Mutating a nanobody against a YdhG-like domain-containing protein

The starting design is a nanobody that lays its CDR2 along the N-terminal stretch of its target, a YdhG-like domain-containing protein, while CDR1 and CDR3 meet neighbouring strands and loops. All structures and changes in binding here are predictions, not measurements.

Target sequence: MQRIEAKNIDEYLAAFNEPVKTHLIRLRETIRKAAPKAEEKMSYAIPTFFLGGKNLVHFAAFAKHIGFYPTPSAIAAFAKDLKAYPTSKGAVQFPLDKPLPLTLISKMVKYRVKENTALAARKKKKQS

Starting nanobody: EVQLVESGGGLVQAGGSLRLSCVASGITLEDSLTAWYRQPPGNERDWVATILGGRLAYADSVKGRFTVSRDNAKNTLYLQMNSLEPEDTATYYCWDLSERIWGQGTLVTVSS

Predicted complex (target, then binder):
């Protein structure tokens, strides 16, 4: 077991070798483009994007796949598009031996942006 | 059905050690992000340690004293707790991010 404590996504990515590092960089860039107002942070000791006062998505590398955690609502909303991948209530696994489905990931992130933005707008209106 | 079952809690004197176990069924811990949390009496759950594949992270309050490990053959997560302090008194839970599921917890009481 290797002990790794990353303070930010840059440090997290630096701990990986190719080709895993390139996959993670492309994933991070795809999320940035889909959620340009999201902040990067570390939650659960893994890369996290934060928007509208809540976690937006997480991702992490495993031995043979990347885990993507777009929340249970996004897993449910994209169930048909995710049929080719192992899924759980809140996660999908993307195998490292194939290209990441970046267009699908972008759509899921944009879905989550709309959810977080709508919740933030509702909370702001309720306070006013 | 996904299930996490913690065990190994008990009463221990300050300075002592305990080893907690979390047995998982319905998921493969090697492919999951699993974490230890603890809930001190009357308080919220606090993060303790995370294991993800072969990678580990610890809360500052337990670094150097606690060690998380995994036995893939037994699908079991361990928390080795050394140099226990009364402030470590809590119910300890394992949690899985993929399934968003908690175990039922195991109580650790550290007496002075």
């Amino acid at each position: 077991m290797q002990r790794i404590e990353a303070k930010n996504i840059d440090e997290y990515l630096a701990a990986f070798n190719e080709p895993v590092k390139t996959h993670l960089i492309r994933l991070r860039e795809t999320i940035r483009k889909a959620a340009p107002k999201a902040e990067e942070k570390m939650s659960y000791a893994i890369p996290t994007f934060f928007l509208g006062g809540k976690n937006l998505v997480h991702f992490a590398a495993f031995a043979k796949h990347i885990g993507f955690y777009p929340t249970p609502s996004a897993i449910a909303a994209f169930a048909k598009d995710l049929k080719a991948y192992p899924t759980s209530k809140g996660a999908v696994q993307f195998p490292l031996d194939k290209p990441l489905p970046l267009t699908l990931i972008s759509k899921m992130v944009k879905y989550r942006v709309k959810e977080n933005t709508a919740l933030a707008a509702r909370k702001k209106k309720k306070q006013s | 059905e996904v299930q996490l079952v913690e065990s190994g809690g008990g009463l221990v004197q300050a300075g002592g050690s305990l080893r907690l176990s979390c047995v998982a069924s319905g998921i493969t811990l090697e492919d999951s992000l699993t974490a230890w949390y603890r809930q001190p009496p009357g308080n919220e759950r606090d993060w303790v340690a995370t294991i993800l594949g072969g990678r580990l992270a610890y809360a500052d309050s337990v670094k150097g004293r606690f060690t998380v490990s995994r036995d893939n053959a037994k699908n079991t997560l361990y928390l080795q707790m050394n140099s226990l302090e009364p402030e470590d008194t809590a119910t300890y839970y394992c949690w899985d991010l993929s399934e968003r599921i908690w175990g039922q917890g195991t109580l650790v009481t550290v007496s002075s």

Residues are numbered sequentially along each chain, without an antibody numbering scheme. Every mutation is in the binder, and each trial is compared with the incumbent, the best design so far.

Does leucine in place of Tyr58, a CDR2 residue resting on target Arg3, favour or disfavour binding? It is predicted to favour binding, and Leu58 is carried forward. Leucine hardly reaches that arginine, but binder Leu56 now does, and binder Thr50 gains packing and a backbone hydrogen bond at target Tyr44. Removing the ring may let CDR2 settle better, although a salt bridge to target Glu5 is lost.

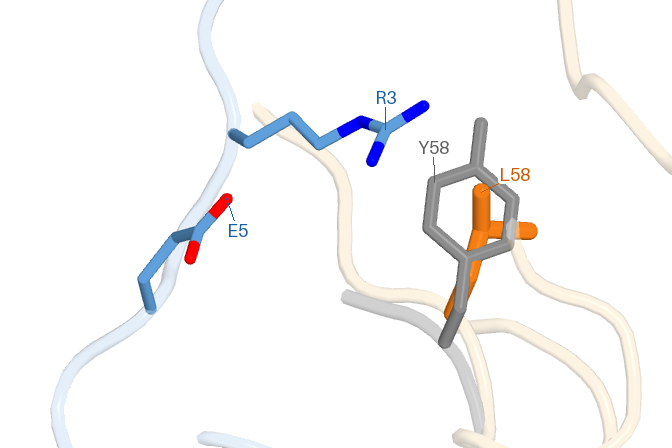
Leucine in place of Tyr58 near target Arg3 and Glu5, with the old side chain gray, the new one orange and target residues blue. Throughout, dashed lines are the polar contacts of just the one model drawn; only those that persist from model to model count as bonds in the text.

Is a variant with arginine in place of Gly54, phenylalanine in place of Arg55 and methionine in place of Leu97 worth pursuing? Gly54 bonds to the backbone of target Gln2, Arg55 touches target Gln2, Ile4 and Phe16, and Leu97 in CDR3 meets target Tyr44 and Tyr69. Yes, it is predicted to bind better and becomes the incumbent. Arg54 hydrogen-bonds to the target backbone at Ile4 and Ala15. Phe55 nestles among target Ile4, Ala6, Tyr12, Ala15 and Phe16, a hydrophobic patch that plausibly prefers a ring to a charge. Met97 adds target His58. The credit cannot be divided.

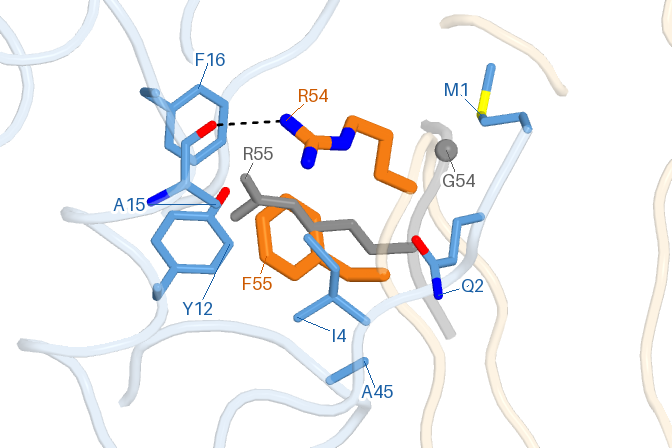
Arginine in place of Gly54 and phenylalanine in place of Arg55 near target Ile4, Tyr12, Ala15 and Phe16, with the old binder overlaid on the new pose.

Are tryptophan in place of Ile51 and phenylalanine in place of Leu56, both against target Arg3, likely to strengthen binding? No, they probably weaken it. Both rings keep that contact, and Phe56 adds packing on target Ile4 and Glu5. The contacts do not explain the decline.

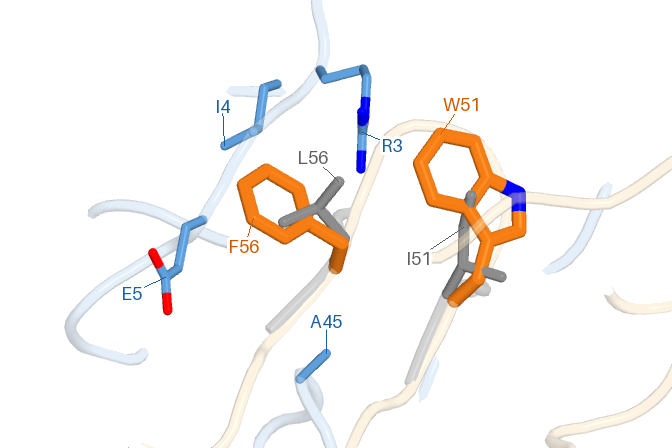
Tryptophan in place of Ile51 and phenylalanine in place of Leu56 near target Arg3, Ile4 and Glu5.

Could serine in place of Met97, which spans target Tyr44, His58 and Tyr69, tighten the hold? No, the predicted hold is far looser. Serine reaches only target Tyr69, and binder Leu33 loses target Tyr44. This aromatic surface seems to need a longer, nonpolar partner.

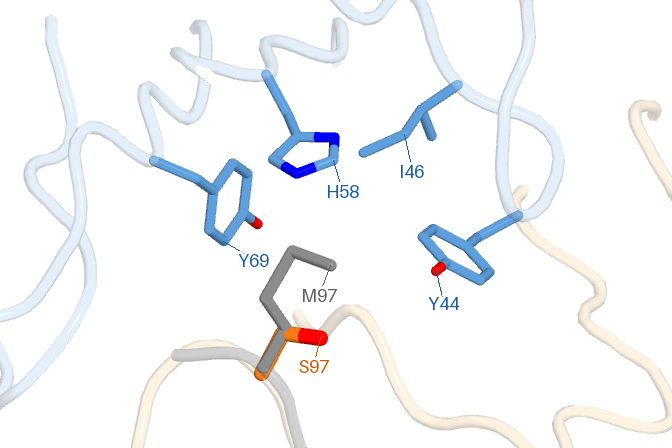
Serine in place of Met97 near target Tyr44, His58 and Tyr69.

Does valine in place of Leu58, which now grazes target Glu5, favour or disfavour binding? It does neither in the prediction, and Leu58 stays. Valine is just as peripheral, so little seems at stake between the two.

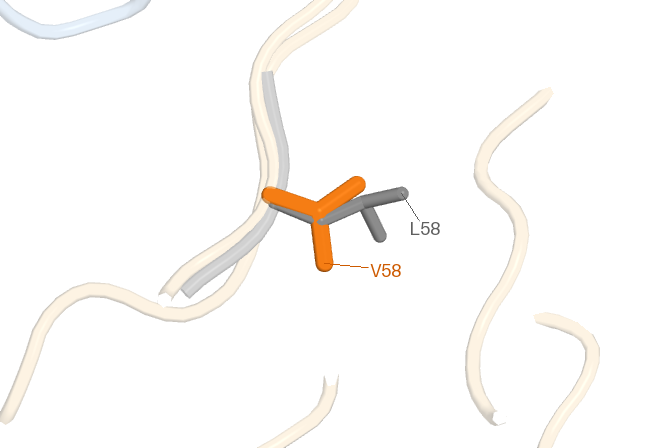
Valine in place of Leu58, with no target residue close enough to draw.

Is histidine in place of Ser98, whose backbone bonds to target Ser88, Lys89 and Gly90, worth pursuing? Not for binding, which is predicted to be about unchanged. Histidine keeps those bonds, hydrogen-bonds to target Tyr69 and touches target Ala91. The backbone may be doing most of the work here.

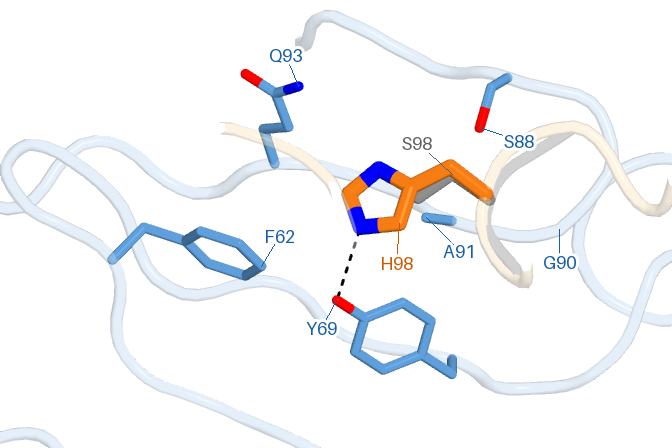
Histidine in place of Ser98 near target Tyr69, Ser88, Gly90 and Ala91.

Are valine in place of Leu33, asparagine in place of Leu56 and histidine in place of Ser98 likely to strengthen binding? Leu33 in CDR1 bridges target Tyr44 and Ile46, while the other two sit at target Arg3 and the Ser88 loop. No, they probably weaken it. Binder residues 33 and 97 both lose target Tyr44, while Asn56 keeps leucine's contacts. Since histidine alone is neutral, suspicion falls on the other two mutations.

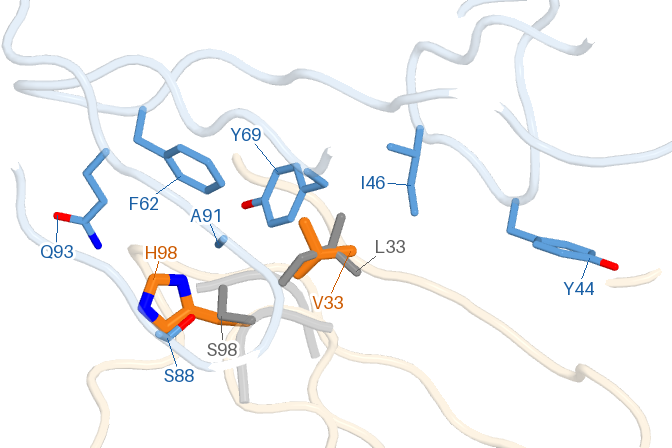
Valine in place of Leu33 and histidine in place of Ser98 near target Tyr44, Ile46, Ser88 and Gln93.

Could threonine in place of Leu33, on target Tyr44 and Ile46, and phenylalanine in place of Arg54, bonded to target Ile4 and Ala15, tighten the hold? No, the modelled hold is much looser. Thr33 hydrogen-bonds to target Tyr69 but gives up target Tyr44. Phe54 touches target Phe16 and forfeits both of arginine's bonds. Either loss could be responsible.

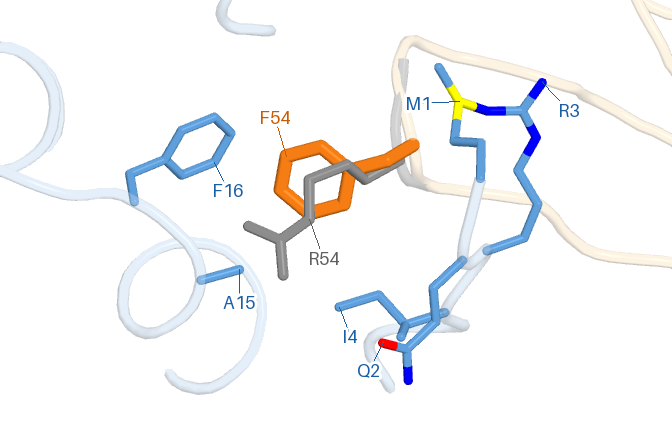
Phenylalanine in place of Arg54 near target Ile4, Ala15 and Phe16.

Do isoleucine in place of Leu52, on target Phe62, and alanine in place of Ser98, on the target's Ser88 loop, favour or disfavour binding? They are predicted to favour it, and both join the incumbent. Ile52 touches target Ile46 as well as Phe62, Ala98 keeps the backbone bonds, and binder Tyr37 packs against target Tyr44. Snugger hydrophobic packing is a plausible cause, though neither mutation is tested alone.

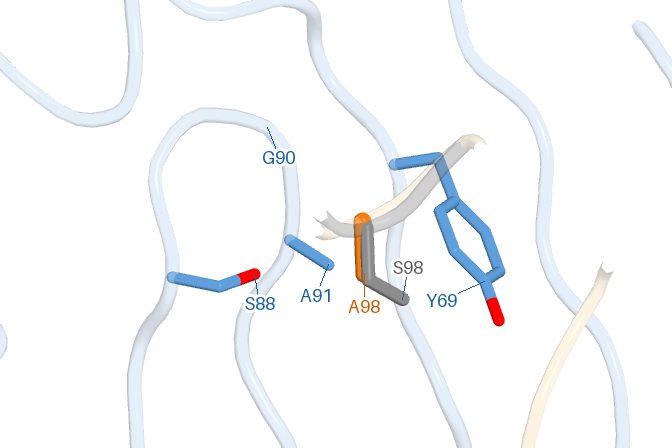
Alanine in place of Ser98 near target Tyr69, Ser88, Gly90 and Ala91.

Is valine in place of Ile51, beside target Arg3, worth pursuing? Not for binding, as the prediction hardly moves, and Ile51 stays. Valine keeps the contact, so the extra carbon appears dispensable.

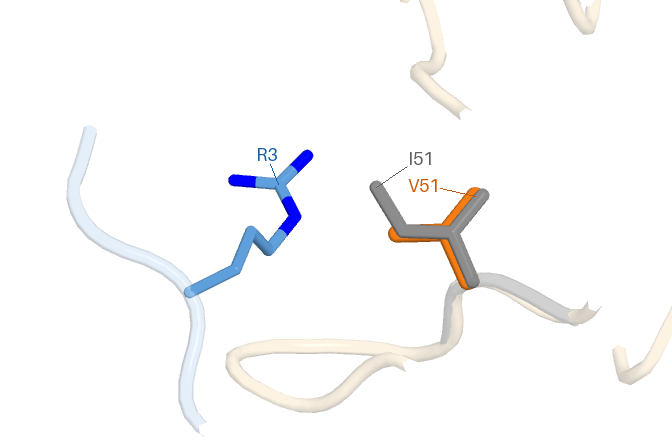
Valine in place of Ile51 beside target Arg3.

Are leucine in place of Ile52, on target Ile46 and Phe62, and alanine in place of Gly53, whose backbone bonds to target Arg3, likely to strengthen binding? No, they probably weaken it greatly. Leucine keeps both contacts, but Ala53 loses its bond and binder Trp95 leaves target Tyr44. Earlier incumbents carry Leu52, so the loop may need glycine's flexibility, though this pair cannot prove it.

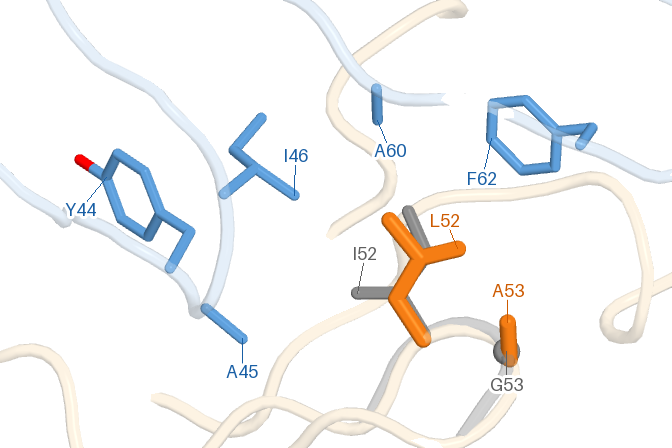
Leucine in place of Ile52 and alanine in place of Gly53 near target Ile46 and Phe62.

Could leucine in place of Asp31, tyrosine in place of Phe55 and asparagine in place of Leu58 tighten the hold? Asp31 skims target Phe62 and His65, Phe55 fills the hydrophobic patch, and Leu58 grazes target Glu5. No, a far looser hold is expected. Leu31 meets target His65 and Asn58 bonds to target Arg3, but Tyr55 loses target Ala6, Tyr12 and Ala15, and contacts with target Tyr44 thin out. The patch may resist a hydroxyl.

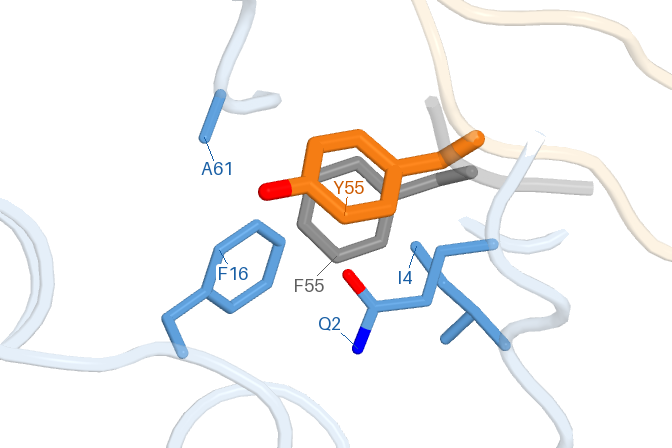
Tyrosine in place of Phe55 near target Gln2, Ile4 and Phe16, with the old binder overlaid on the new pose.

Do valine in place of Leu33, on target Tyr44 and Ile46, and tryptophan in place of Phe55, in the hydrophobic patch, favour or disfavour binding? They are predicted to disfavour it. Valine again misses target Tyr44. Trp55 loses target Phe16, and binder Arg54 leaves target Ile4, suggesting that the larger ring displaces the loop.

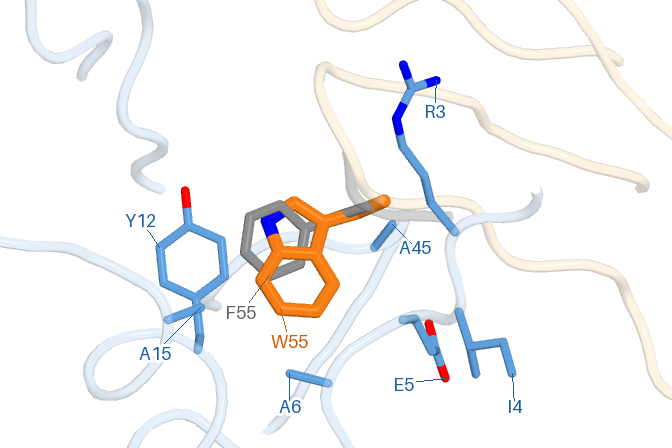
Tryptophan in place of Phe55 near target Ile4, Ala6, Tyr12 and Ala15.

Is a variant with isoleucine in place of Leu56, phenylalanine in place of Leu58 and isoleucine in place of Ala98 worth pursuing? The old residues lie at target Arg3, Glu5 and the Ser88 loop, respectively. No, it is predicted to bind far worse. Contacts at 56 and 58 change little, but Ile98 touches target Tyr69 and loses the bonds to target Lys89 and Gly90. Target Tyr44 also loses packing. A branched side chain at 98 may pry CDR3 away.

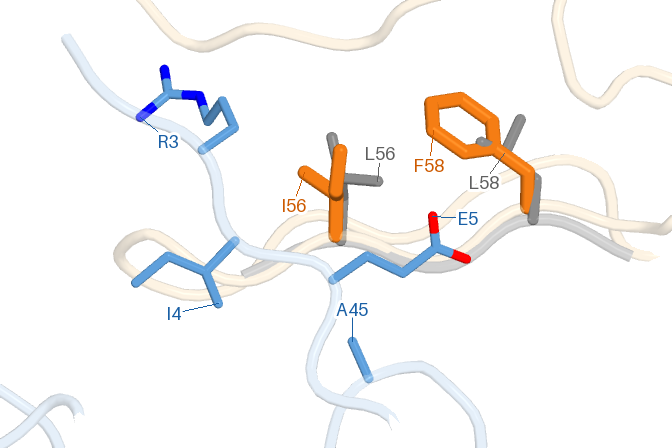
Isoleucine in place of Leu56 and phenylalanine in place of Leu58 near target Arg3, Ile4 and Glu5.

Is arginine in place of Leu33, against target Tyr44 and Ile46, likely to strengthen binding? No, it probably weakens it sharply. Arginine reaches both, yet binder Tyr37 and Trp95 lose target Tyr44. A long, charged side chain seems to disrupt this hydrophobic cluster.

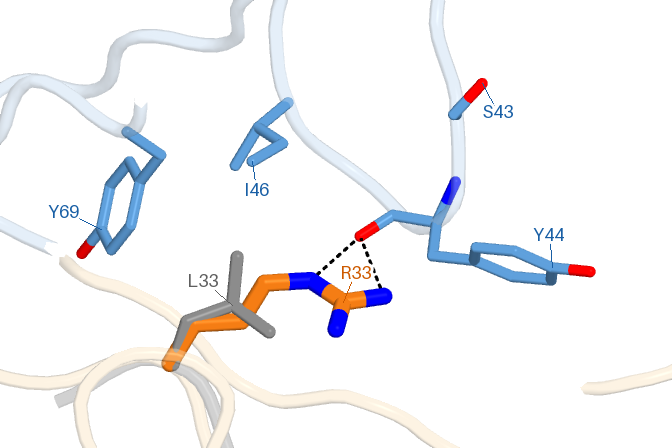
Arginine in place of Leu33 near target Tyr44, Ile46 and Tyr69.

Could isoleucine in place of Arg100, which lies on target Pro72 and Lys89, tighten the hold? No, the computed hold stays similar, and Arg100 remains. Isoleucine keeps both contacts and adds target Gly90, so the charge appears unnecessary.

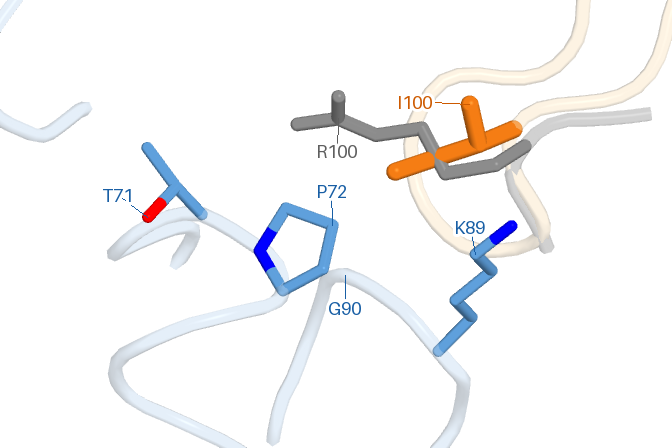
Isoleucine in place of Arg100 near target Pro72, Lys89 and Gly90.

Do alanine in place of Ile52 and tyrosines in place of Phe55 and Ala57 favour or disfavour binding? The old residues cover target Ile46 and Phe62, the hydrophobic patch, and target Ala45, respectively. The prediction is that they disfavour it. The binder shifts, Ala52 loses target Ile46, and Tyr57 bonds to target Tyr12, which Tyr55 no longer touches. The two rings may compete for room.

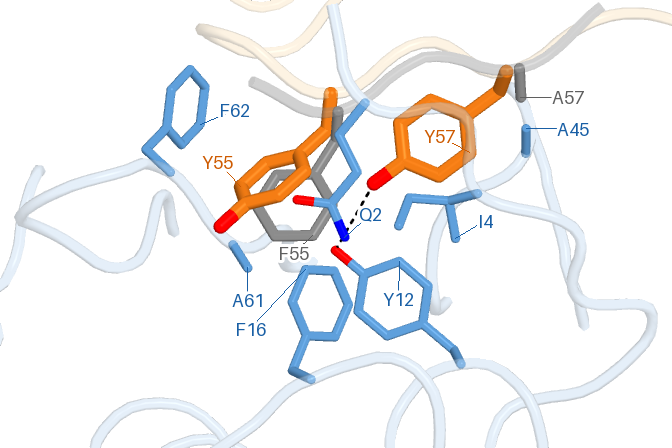
Tyrosines in place of Phe55 and Ala57 near target Ile4, Tyr12, Phe16 and Ala45, with the old binder overlaid on the new pose.

Are tyrosine in place of Asp31, barely reaching target Phe62 and His65, and valine in place of Ile52, on target Ile46 and Phe62, worth pursuing? Not for binding, which is modelled as about the same. Tyr31 packs against its two neighbours and Val52 keeps isoleucine's contacts, but binder Gly53 loses its bond to target Arg3. Gains and losses may cancel.

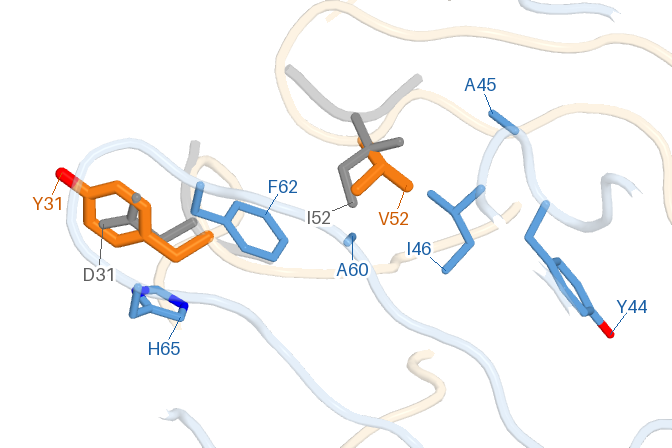
Tyrosine in place of Asp31 and valine in place of Ile52 near target Ile46, Phe62 and His65.

Are proline in place of Arg54, tryptophan in place of Leu56 and lysine in place of Arg100 likely to strengthen binding? The old residues engage target Ile4 and Ala15, Arg3 and Ile4, and Pro72 and Lys89, respectively. No, they probably weaken it. The binder shifts, with Pro54 and Trp56 bonding to target Gln2, and Lys100 keeps only target Pro72. Proline cannot donate hydrogen bonds as arginine does, which may contribute.

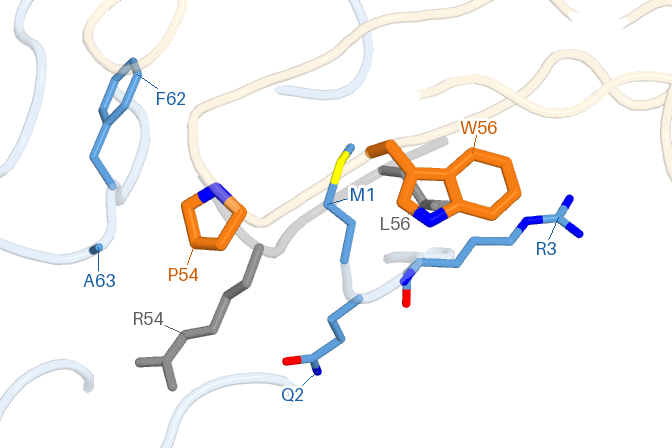
Proline in place of Arg54 and tryptophan in place of Leu56 near target Met1, Gln2 and Arg3, with the old binder overlaid on the new pose.

The best design overall carries Ile52, Arg54, Phe55, Leu58, Met97 and Ala98. It is predicted to bind far better than the start, with a confidently modelled interface.

Final nanobody: EVQLVESGGGLVQAGGSLRLSCVASGITLEDSLTAWYRQPPGNERDWVATIIGRFLALADSVKGRFTVSRDNAKNTLYLQMNSLEPEDTATYYCWDMAERIWGQGTLVTVSS

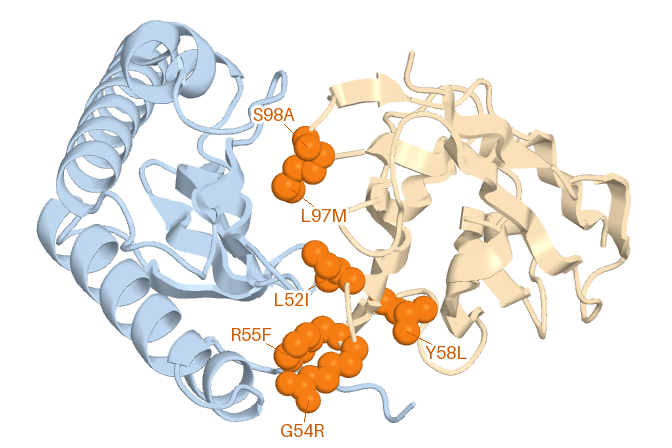
The final complex, with the target pale blue, the binder pale orange and side chains that differ from the start as orange spheres.

The predictions favour a binder that surrounds target Tyr44 with nonpolar and aromatic side chains: Leu33, Tyr37, Trp47, Trp95 and Met97. Serine at 97 and arginine at 33 are each very costly, and shorter residues at 33 appear only in poorer designs.

In CDR2 they favour a branched hydrophobe at 52 against target Ile46 and Phe62, glycine at 53, arginine at 54 bonding to the target backbone, and phenylalanine at 55 in the patch around target Tyr12 and Phe16. Leucine suits 56, and leucine or valine suits 58. In CDR3, residue 98 should preserve its backbone bonds to the target's Ser88 loop, while 100 tolerates arginine or isoleucine. On the weaker evidence of combined mutations, the predictions argue against tyrosine or tryptophan at 55, rings at 56, and extra contacts gained at the expense of those around target Tyr44.